# Reading a nanobody interface on 2-C-methyl-D-erythritol 2,4-cyclodiphosphate synthase

The surface this nanobody covered on 2-C-methyl-D-erythritol 2,4-cyclodiphosphate synthase was a patch of helices and connecting loops, with leucines and phenylalanines lying among polar and acidic side chains. Every complex described here was predicted, and every effect on binding was judged from those models rather than measured.

Target sequence: MRVGIGYDVHPLRAGRDLILGGVRIDHPTGLDGHSDADVLTHAVIDAVIGAAGLGDIGTLFPATDPLFKDASSLDMLSSAMEAVRGAGYRVVNVDCTLIAQEPRLQPHMAAMKSKLAERVGTDQVNIKGKSPEGLGALGQMAGIAAQAVATIEEVKHSPPPGAARRPPQGVGR

Starting nanobody: QLQLVESGGGLVQAGGSMRLSCAASRNIILLIPGWHRQAPGKQRELVAKIAFVLIAYADSVKGRFTISRDNTKNTVYLQMNSLKVEDTAVYYCAARDLLSGDEYWGQGTQVTVSS

Here is the predicted structure of the unmutated complex.
Amino acid sequence: MRVGIGYDVHPLRAGRDLILGGVRIDHPTGLDGHSDADVLTHAVIDAVIGAAGLGDIGTLFPATDPLFKDASSLDMLSSAMEAVRGAGYRVVNVDCTLIAQEPRLQPHMAAMKSKLAERVGTDQVNIKGKSPEGLGALGQMAGIAAQAVATIEEVKHSPPPGAARRPPQGVGR
Amino acid sequence: QLQLVESGGGLVQAGGSMRLSCAASRNIILLIPGWHRQAPGKQRELVAKIAFVLIAYADSVKGRFTISRDNTKNTVYLQMNSLKVEDTAVYYCAARDLLSGDEYWGQGTQVTVSS
């Protein structure tokens, strides 16, 4: 059992779509960044690849690589999960905190959970919304932040069909 | 540590097709491979990259070139269709190792597109 943590924050800007957990939310401002700036999905990517010992989100998607600047964050998560599986792990659970003064996020939680769960390969995805209570930059609606914690485990091989004993290996060689 | 060897280059007429191969000396499961090219007198440019499910292309080759990988053969491919004279360059295979962060390069293969 291995654990990883992720964190991301992006500023809110007029003229941007607000995308969280792969869900487009109708709102006057959206998050600004190199991709679709989906802060929740980025935190999950950071957590799962960190747990696998593969670095952080910048390991797969360096900021200096312009070819991914318009990539969907859900597709980035799918790529991160192929890397995690390639390293021999699967996700057990993910727990997220989404920190936003506005908009109200509760109506979108089920869809966010579903889209994230599909990519990480388990329905054990939880998302908690927290208000910054009007405090600081996040409370003044300058941005939205997300945290994620993921647990992963080694993938066990299924035993072959039938339980026949194998001959001793290497005898006489 | 990791050796990359390109093959499949040569001379082709404009409008033709060519497939480049990049053979790796070990498994490529945790690599992020790509193809770059350098025309005479120009800087090397990224042509294509494949980061698992995400595939990206330079604007100049979109719709004409396809990158792919075969993990069982430890090989990366670049299928080049509808070739143009401006595609003439030395093509390099490159890959970044996710575990070490190291980047590896092949020696390159010449592609020449004649009018």

Numbering runs sequentially along each chain and follows no antibody scheme. In the starting model, the binder's CDR2 loop lay across target F61, L67 and F68 and the helix running from D75 to G86. CDR1 reached the far end of that helix, while CDR3 met target L54, T59 and L60. Each round mutated the binder's best version so far, which I call the template.

## The loops along the helix and around target L60

Round 1 combined V53->Y in CDR2 with L98->M in CDR3, and the prediction placed the pair far below the template. Binder V53 had rested against target S78, S79 and E82, with a backbone hydrogen bond to S79, while binder L98 had leaned on target L60. The variant could not be placed reliably on the target. Tyrosine may have been too bulky beside the helix, but the two mutations could not be separated.

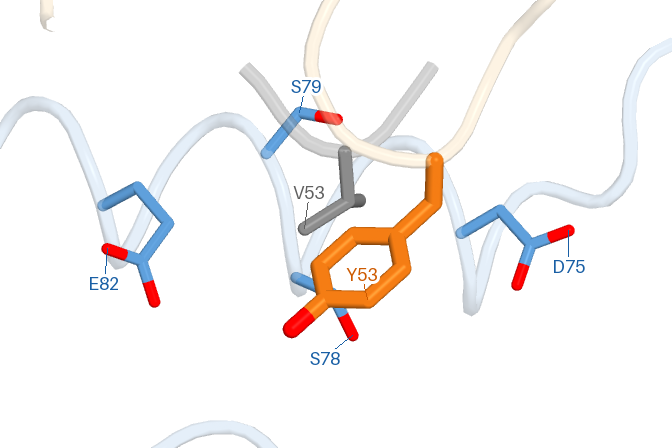
Binder V53->Y beside target D75, S78, S79 and E82, with the old side chain in gray, the new one in orange and target residues in blue. In every panel, a dashed line is a polar contact in that particular model; a bond that most other predictions lack is treated as absent in the text.

For round 2, the change was F52->V with L98->Y, and the computed verdict was strongly destabilizing for binding. The binder's F52 ring had covered target S79, E82 and A83. Valine offers much less surface there, and tyrosine put a larger, more polar group where leucine had met target L60. Either could have mattered, and no trustworthy bound structure emerged to tell which.

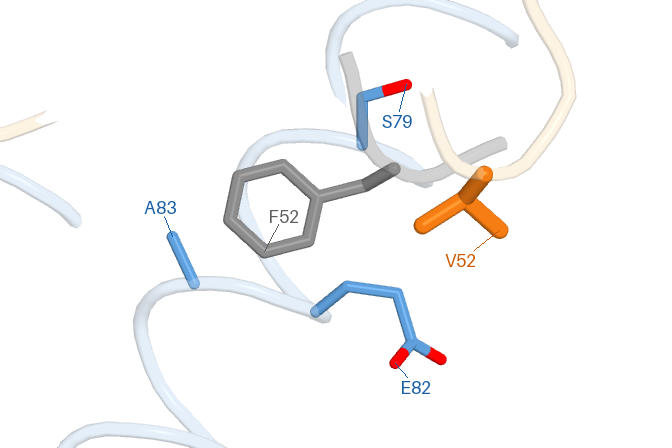
Binder F52->V with target S79, E82 and A83.

Round 3, L30->F with F52->M, was predicted to be a large regression from the template. Binder L30 in CDR1 had nestled against target A83, G86 and A87, small residues that let a neighbor approach the helix closely. Both replacements were hydrophobic, yet the binding mode became uncertain, which suggested that shape mattered as well as greasiness.

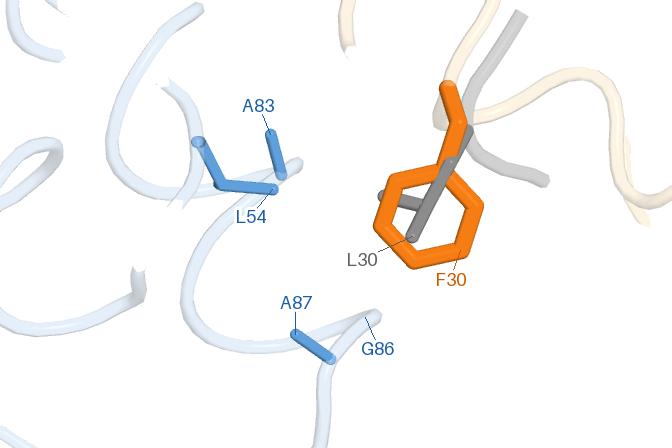
Binder L30->F with target L54, A83, G86 and A87.

In round 4, modelling put A51->Y below the template. The binder's alanine had touched target F68. Tyrosine kept that contact, reached target F61 and L67, and hydrogen-bonded to the backbone of target L60. Elsewhere, though, binder L46 came off target L67, binder L54 lost its backbone hydrogen bond to target S79, and binder R96 lost its bond to the target T59 backbone. The large ring seemed to buy local contacts at the expense of the surrounding fit.

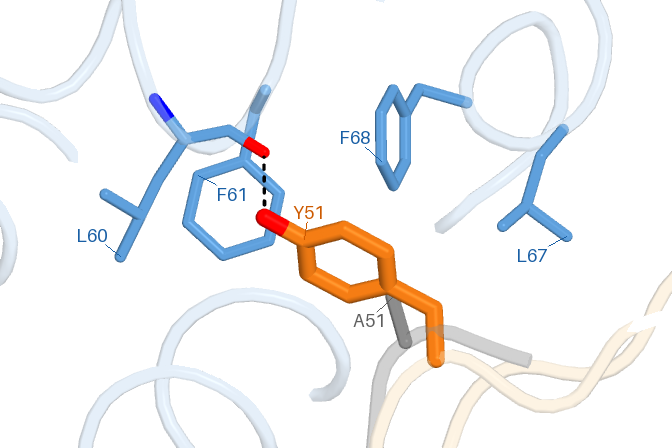
Binder A51->Y among target L60, F61, L67 and F68.

Round 5 brought R96->W and L99->F into CDR3, a change judged highly destabilizing for predicted binding. Binder R96 had supplied the hydrogen bond to target T59, and binder L99 had rested on target L54. Two rigid rings might have fitted poorly where more adaptable side chains had been, but without a dependable model of the complex that remained a guess.

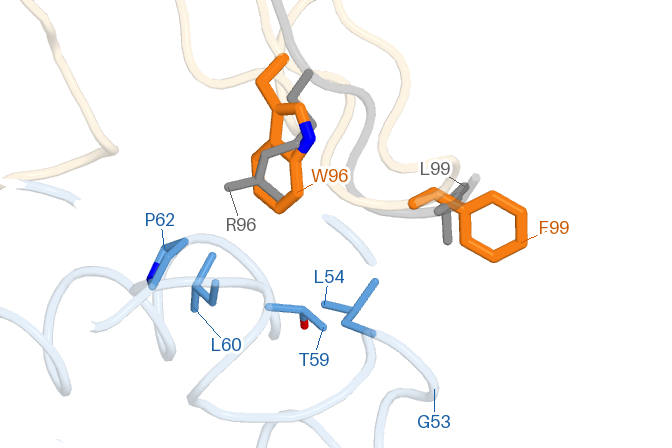
Binder R96->W and L99->F with target G53, L54, T59, L60 and P62.

Round 6 tried V53->D alone, for a steep computed decline from the template. Where valine had fitted against target S78, S79 and E82, aspartate gave no convincing bound arrangement. A carboxylate is costly to strip of water, and this one would have sat near target D75 and E82, so burial and charge repulsion were both plausible causes. The starting design remained the template.

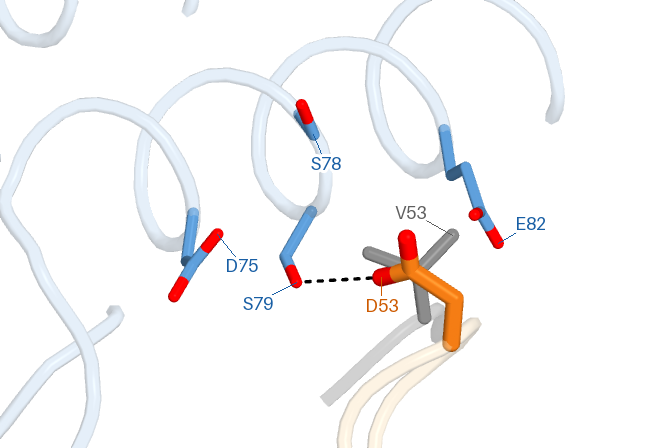
Binder V53->D beside target D75, S78, S79 and E82.

## Around target L67 and F68

Round 7 paired L54->F with A56->L, and the prediction ranked it above the template. Binder L54 had occupied a pocket formed by target F61, F68, A71, D75 and M76. Phenylalanine kept those neighbors and added L67, although the backbone hydrogen bond to S79 disappeared. At binder position 56, leucine extended alanine's contact with target L67 to P66.

The nanobody also shifted. Binder I32 gained target F68, binder F52 gained target F61, and framework R69 formed a salt bridge with target E82. Meanwhile binder I29 and L30 left target G86, and L30 also left A87. Fuller hydrophobic packing was a reasonable explanation, though neither mutation could claim the gain alone. Both were carried forward.

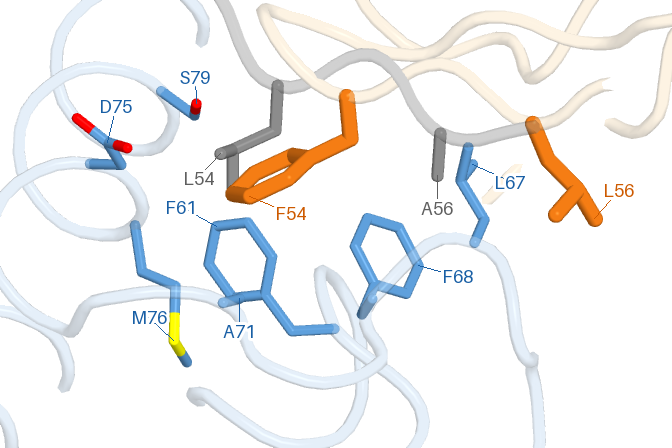
Binder L54->F and A56->L with target F61, L67, F68, A71, D75, M76 and S79.

The change in round 8 was I55->T with G101->K, and the modelled verdict was stabilizing for binding. Binder residue 55 only grazed target L67 before and after. The new lysine brushed target T59 and P62, where glycine had made no lasting contact, and binder I29 settled against target A83. Such light contacts did not clearly explain the gain. Both mutations joined the template.

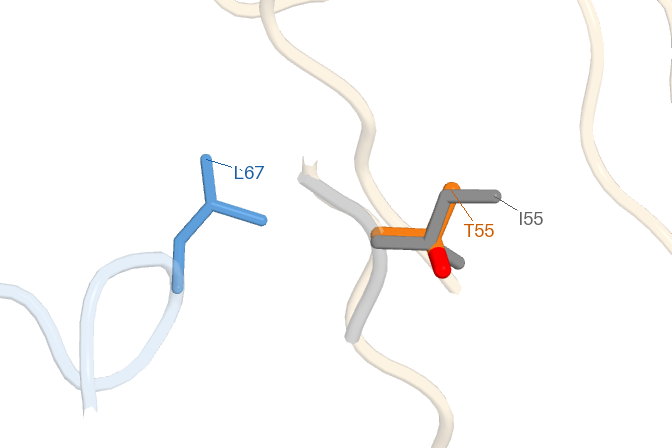
Binder I55->T near target L67.

Round 9, L56->K with the reversion K101->G, came out as a major predicted step back from the template. Lysine at binder position 56 held on to target P66 but lost L67. Glycine gave up the glancing contacts with target T59 and P62, and binder L99 parted from target L54. Putting a charge on a hydrophobic patch looked like the costlier move, although this round could not establish that.

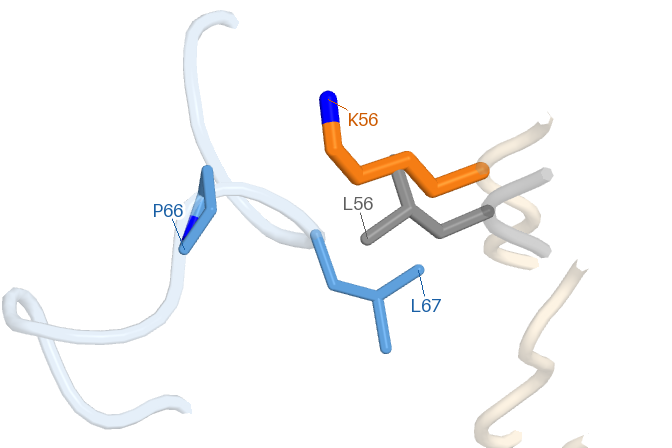
Binder L56->K with target P66 and L67.

## CDR1 and the contacts from target T59 to F68

In round 10, computation placed P33->I above the template, and the mutation was kept. Neither residue at this CDR1 position made a persistent contact with the target, so the interface offered no direct explanation. Replacing proline frees the backbone and restores an amide hydrogen, which might have helped the nanobody support its binding loops.

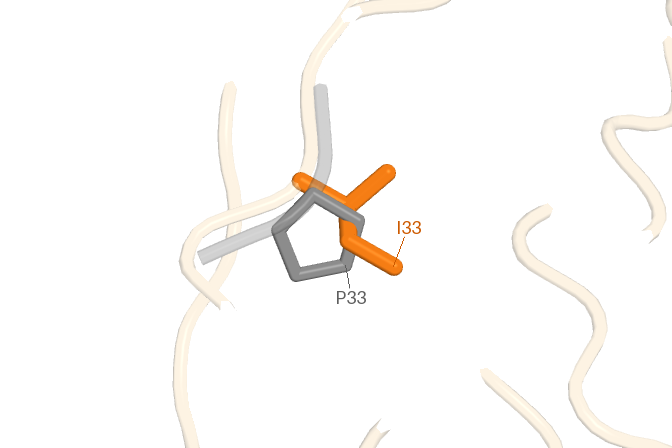
Binder P33->I, with no target residue near enough to be drawn.

Round 11 made the mutations A51->G and L98->A, with a predicted verdict of severely destabilizing for binding. Binder A51 had sat against target F68, whereas glycine merely skimmed L67. Binder L98, by then lying on target L60 and P62, became an alanine that hardly reached T59 and L60. Lost hydrophobic contact at either site could have been responsible, and glycine may also have loosened CDR2.

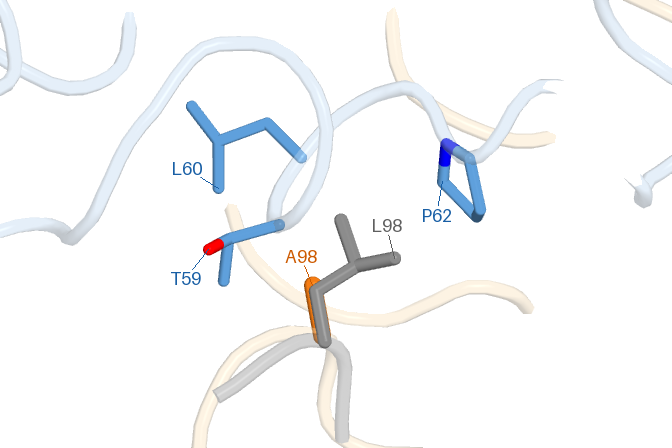
Binder L98->A with target T59, L60 and P62.

Round 12, L56->V with L98->M, was a regression from the template in the models. The shorter valine kept target L67 but lost P66, methionine kept target L60 but lost P62, and binder I32 slipped off target L67. Each leucine had spanned a target leucine and a proline, a fit that these conservative replacements apparently could not reproduce together.

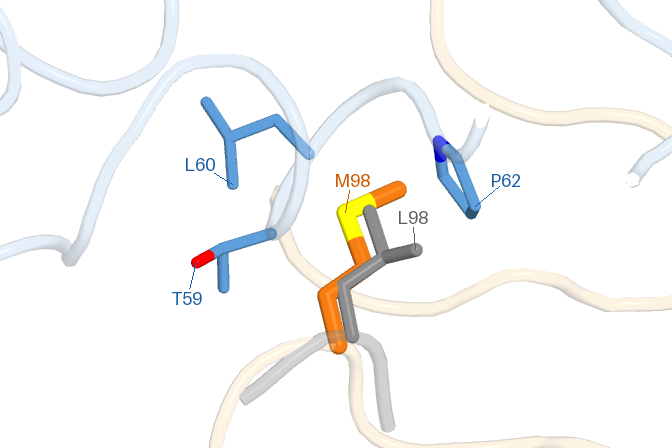
Binder L98->M with target T59, L60 and P62.

In round 13, the prediction put R96->H with K101->G roughly level with the template, which stayed as it was. Binder R96 no longer had a stable target contact by this stage, and histidine made none either. Binder K101 had only brushed target T59. Unless the two effects cancelled, neither side chain contributed much, which pointed toward L56->K as the main problem in round 9.

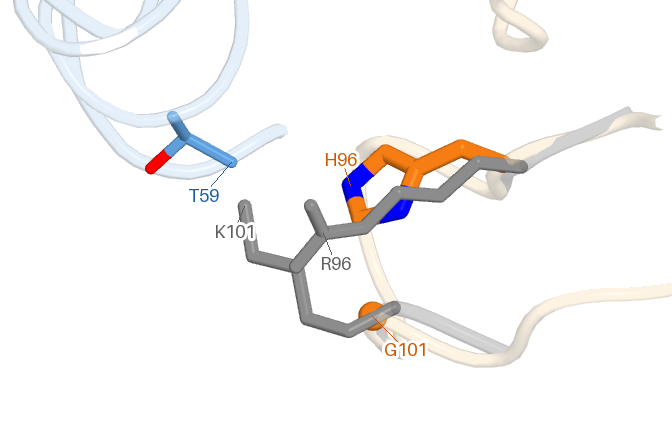
Binder R96->H and K101->G near target T59.

## CDR2 against target F61 and its neighbors

Round 14 combined I50->Y with F52->M, and the computed verdict was strongly destabilizing for binding. Binder position 50 stayed at the fringe of target L67. Methionine at binder position 52 retained the phenylalanine's contacts with target F61 and S79 and even added F68, so the contacts did not account for the drop. A flexible chain may have been a poor substitute for a flat ring, or the tyrosine may have disturbed CDR2.

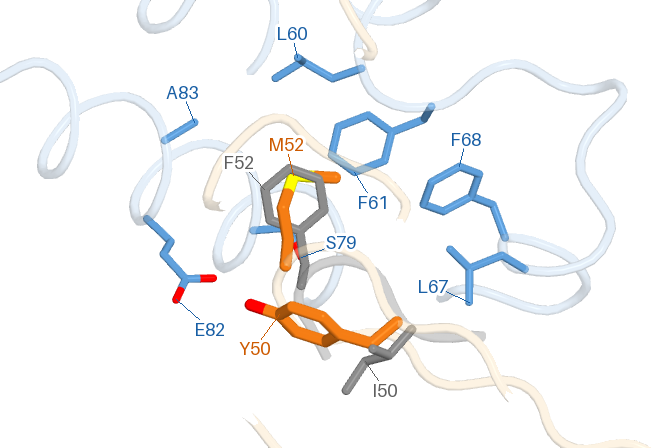
Binder F52->M and I50->Y with target L60, F61, L67, F68, S79, E82 and A83.

Round 15, K49->V with F52->M, gave a large predicted decline from the template. Binder K49 had formed a salt bridge with target D65 while lying against L67. Valine lost the bridge and scarcely reached L67, and binder A51 lost target F68. Methionine made the same contacts as in round 14. The missing charge pair was a plausible cost, but every variant containing F52->M had fared much worse, so K49->V could not take the blame alone.

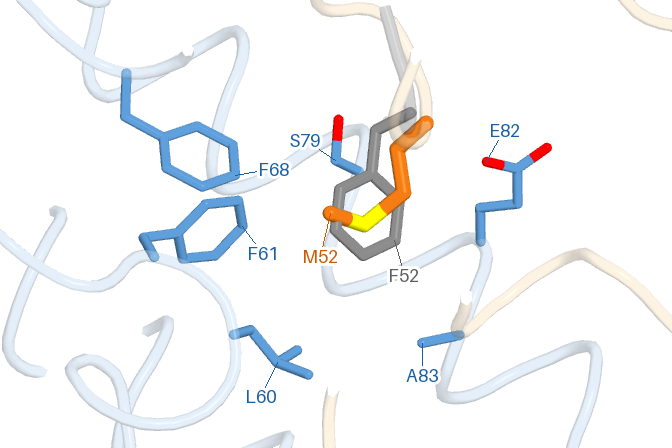
Binder F52->M with target L60, F61, F68, S79, E82 and A83.

In round 16, modelling ranked F54->I below the template. Isoleucine still met target F61, L67, F68 and A71 but no longer reached D75 or M76. Binder F52 picked up target E82, while binder L99 lost target L54. This single mutation supported the idea that the pocket was better filled by the longer, flat ring than by a compact branched side chain.

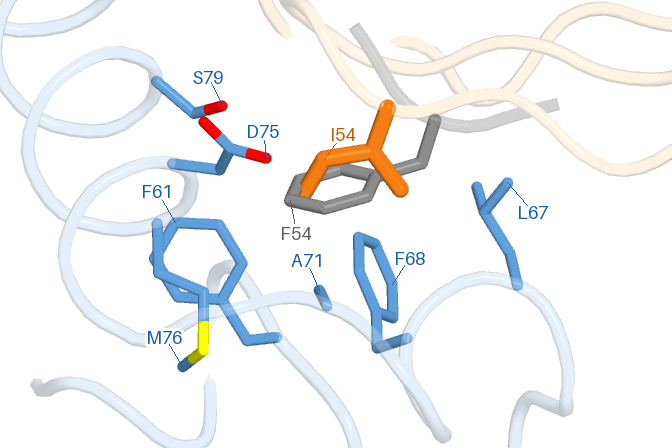
Binder F54->I with target F61, L67, F68, A71, D75, M76 and S79.

## The interface as a whole

The best design was the template established in round 10, carrying P33->I, L54->F, I55->T, A56->L and G101->K. Its predicted binding was far better than that of the starting nanobody, and its interface was modelled with confidence.

Final nanobody: QLQLVESGGGLVQAGGSMRLSCAASRNIILLIIGWHRQAPGKQRELVAKIAFVFTLYADSVKGRFTISRDNTKNTVYLQMNSLKVEDTAVYYCAARDLLSKDEYWGQGTQVTVSS

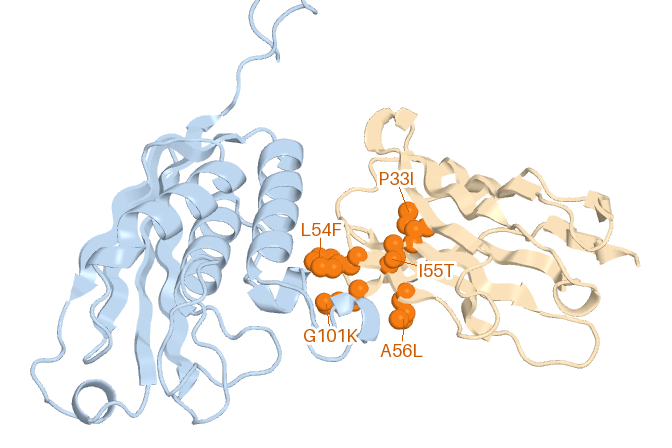
The whole final complex, with the target in pale blue, the binder in pale orange and the side chains that differ from the start as orange spheres.

The predictions favored a hydrophobic CDR2 shaped to target F61, L67 and F68. On the binder, that meant phenylalanine at 54 reaching through to target D75 and M76, leucine at 56 spanning target P66 and L67, and a small alanine at 51. Phenylalanine at 52 and leucine at 98 also looked worth keeping, although they were only ever changed alongside other residues. Binder I32 added to the central patch, and L98 and L99 covered target L60, P62 and L54.

Around that core, the favored design answered the target's acids: binder K49 paired with target D65, while binder R69 and N71 gave target E82 a salt bridge and a hydrogen bond, next to binder I29 on target E82 and A83. The models argued against aspartate at binder position 53, tyrosine at 51 and isoleucine at 54, and less directly against a charge at 56, shorter side chains at 56 or 98, and losing the lysine at 49.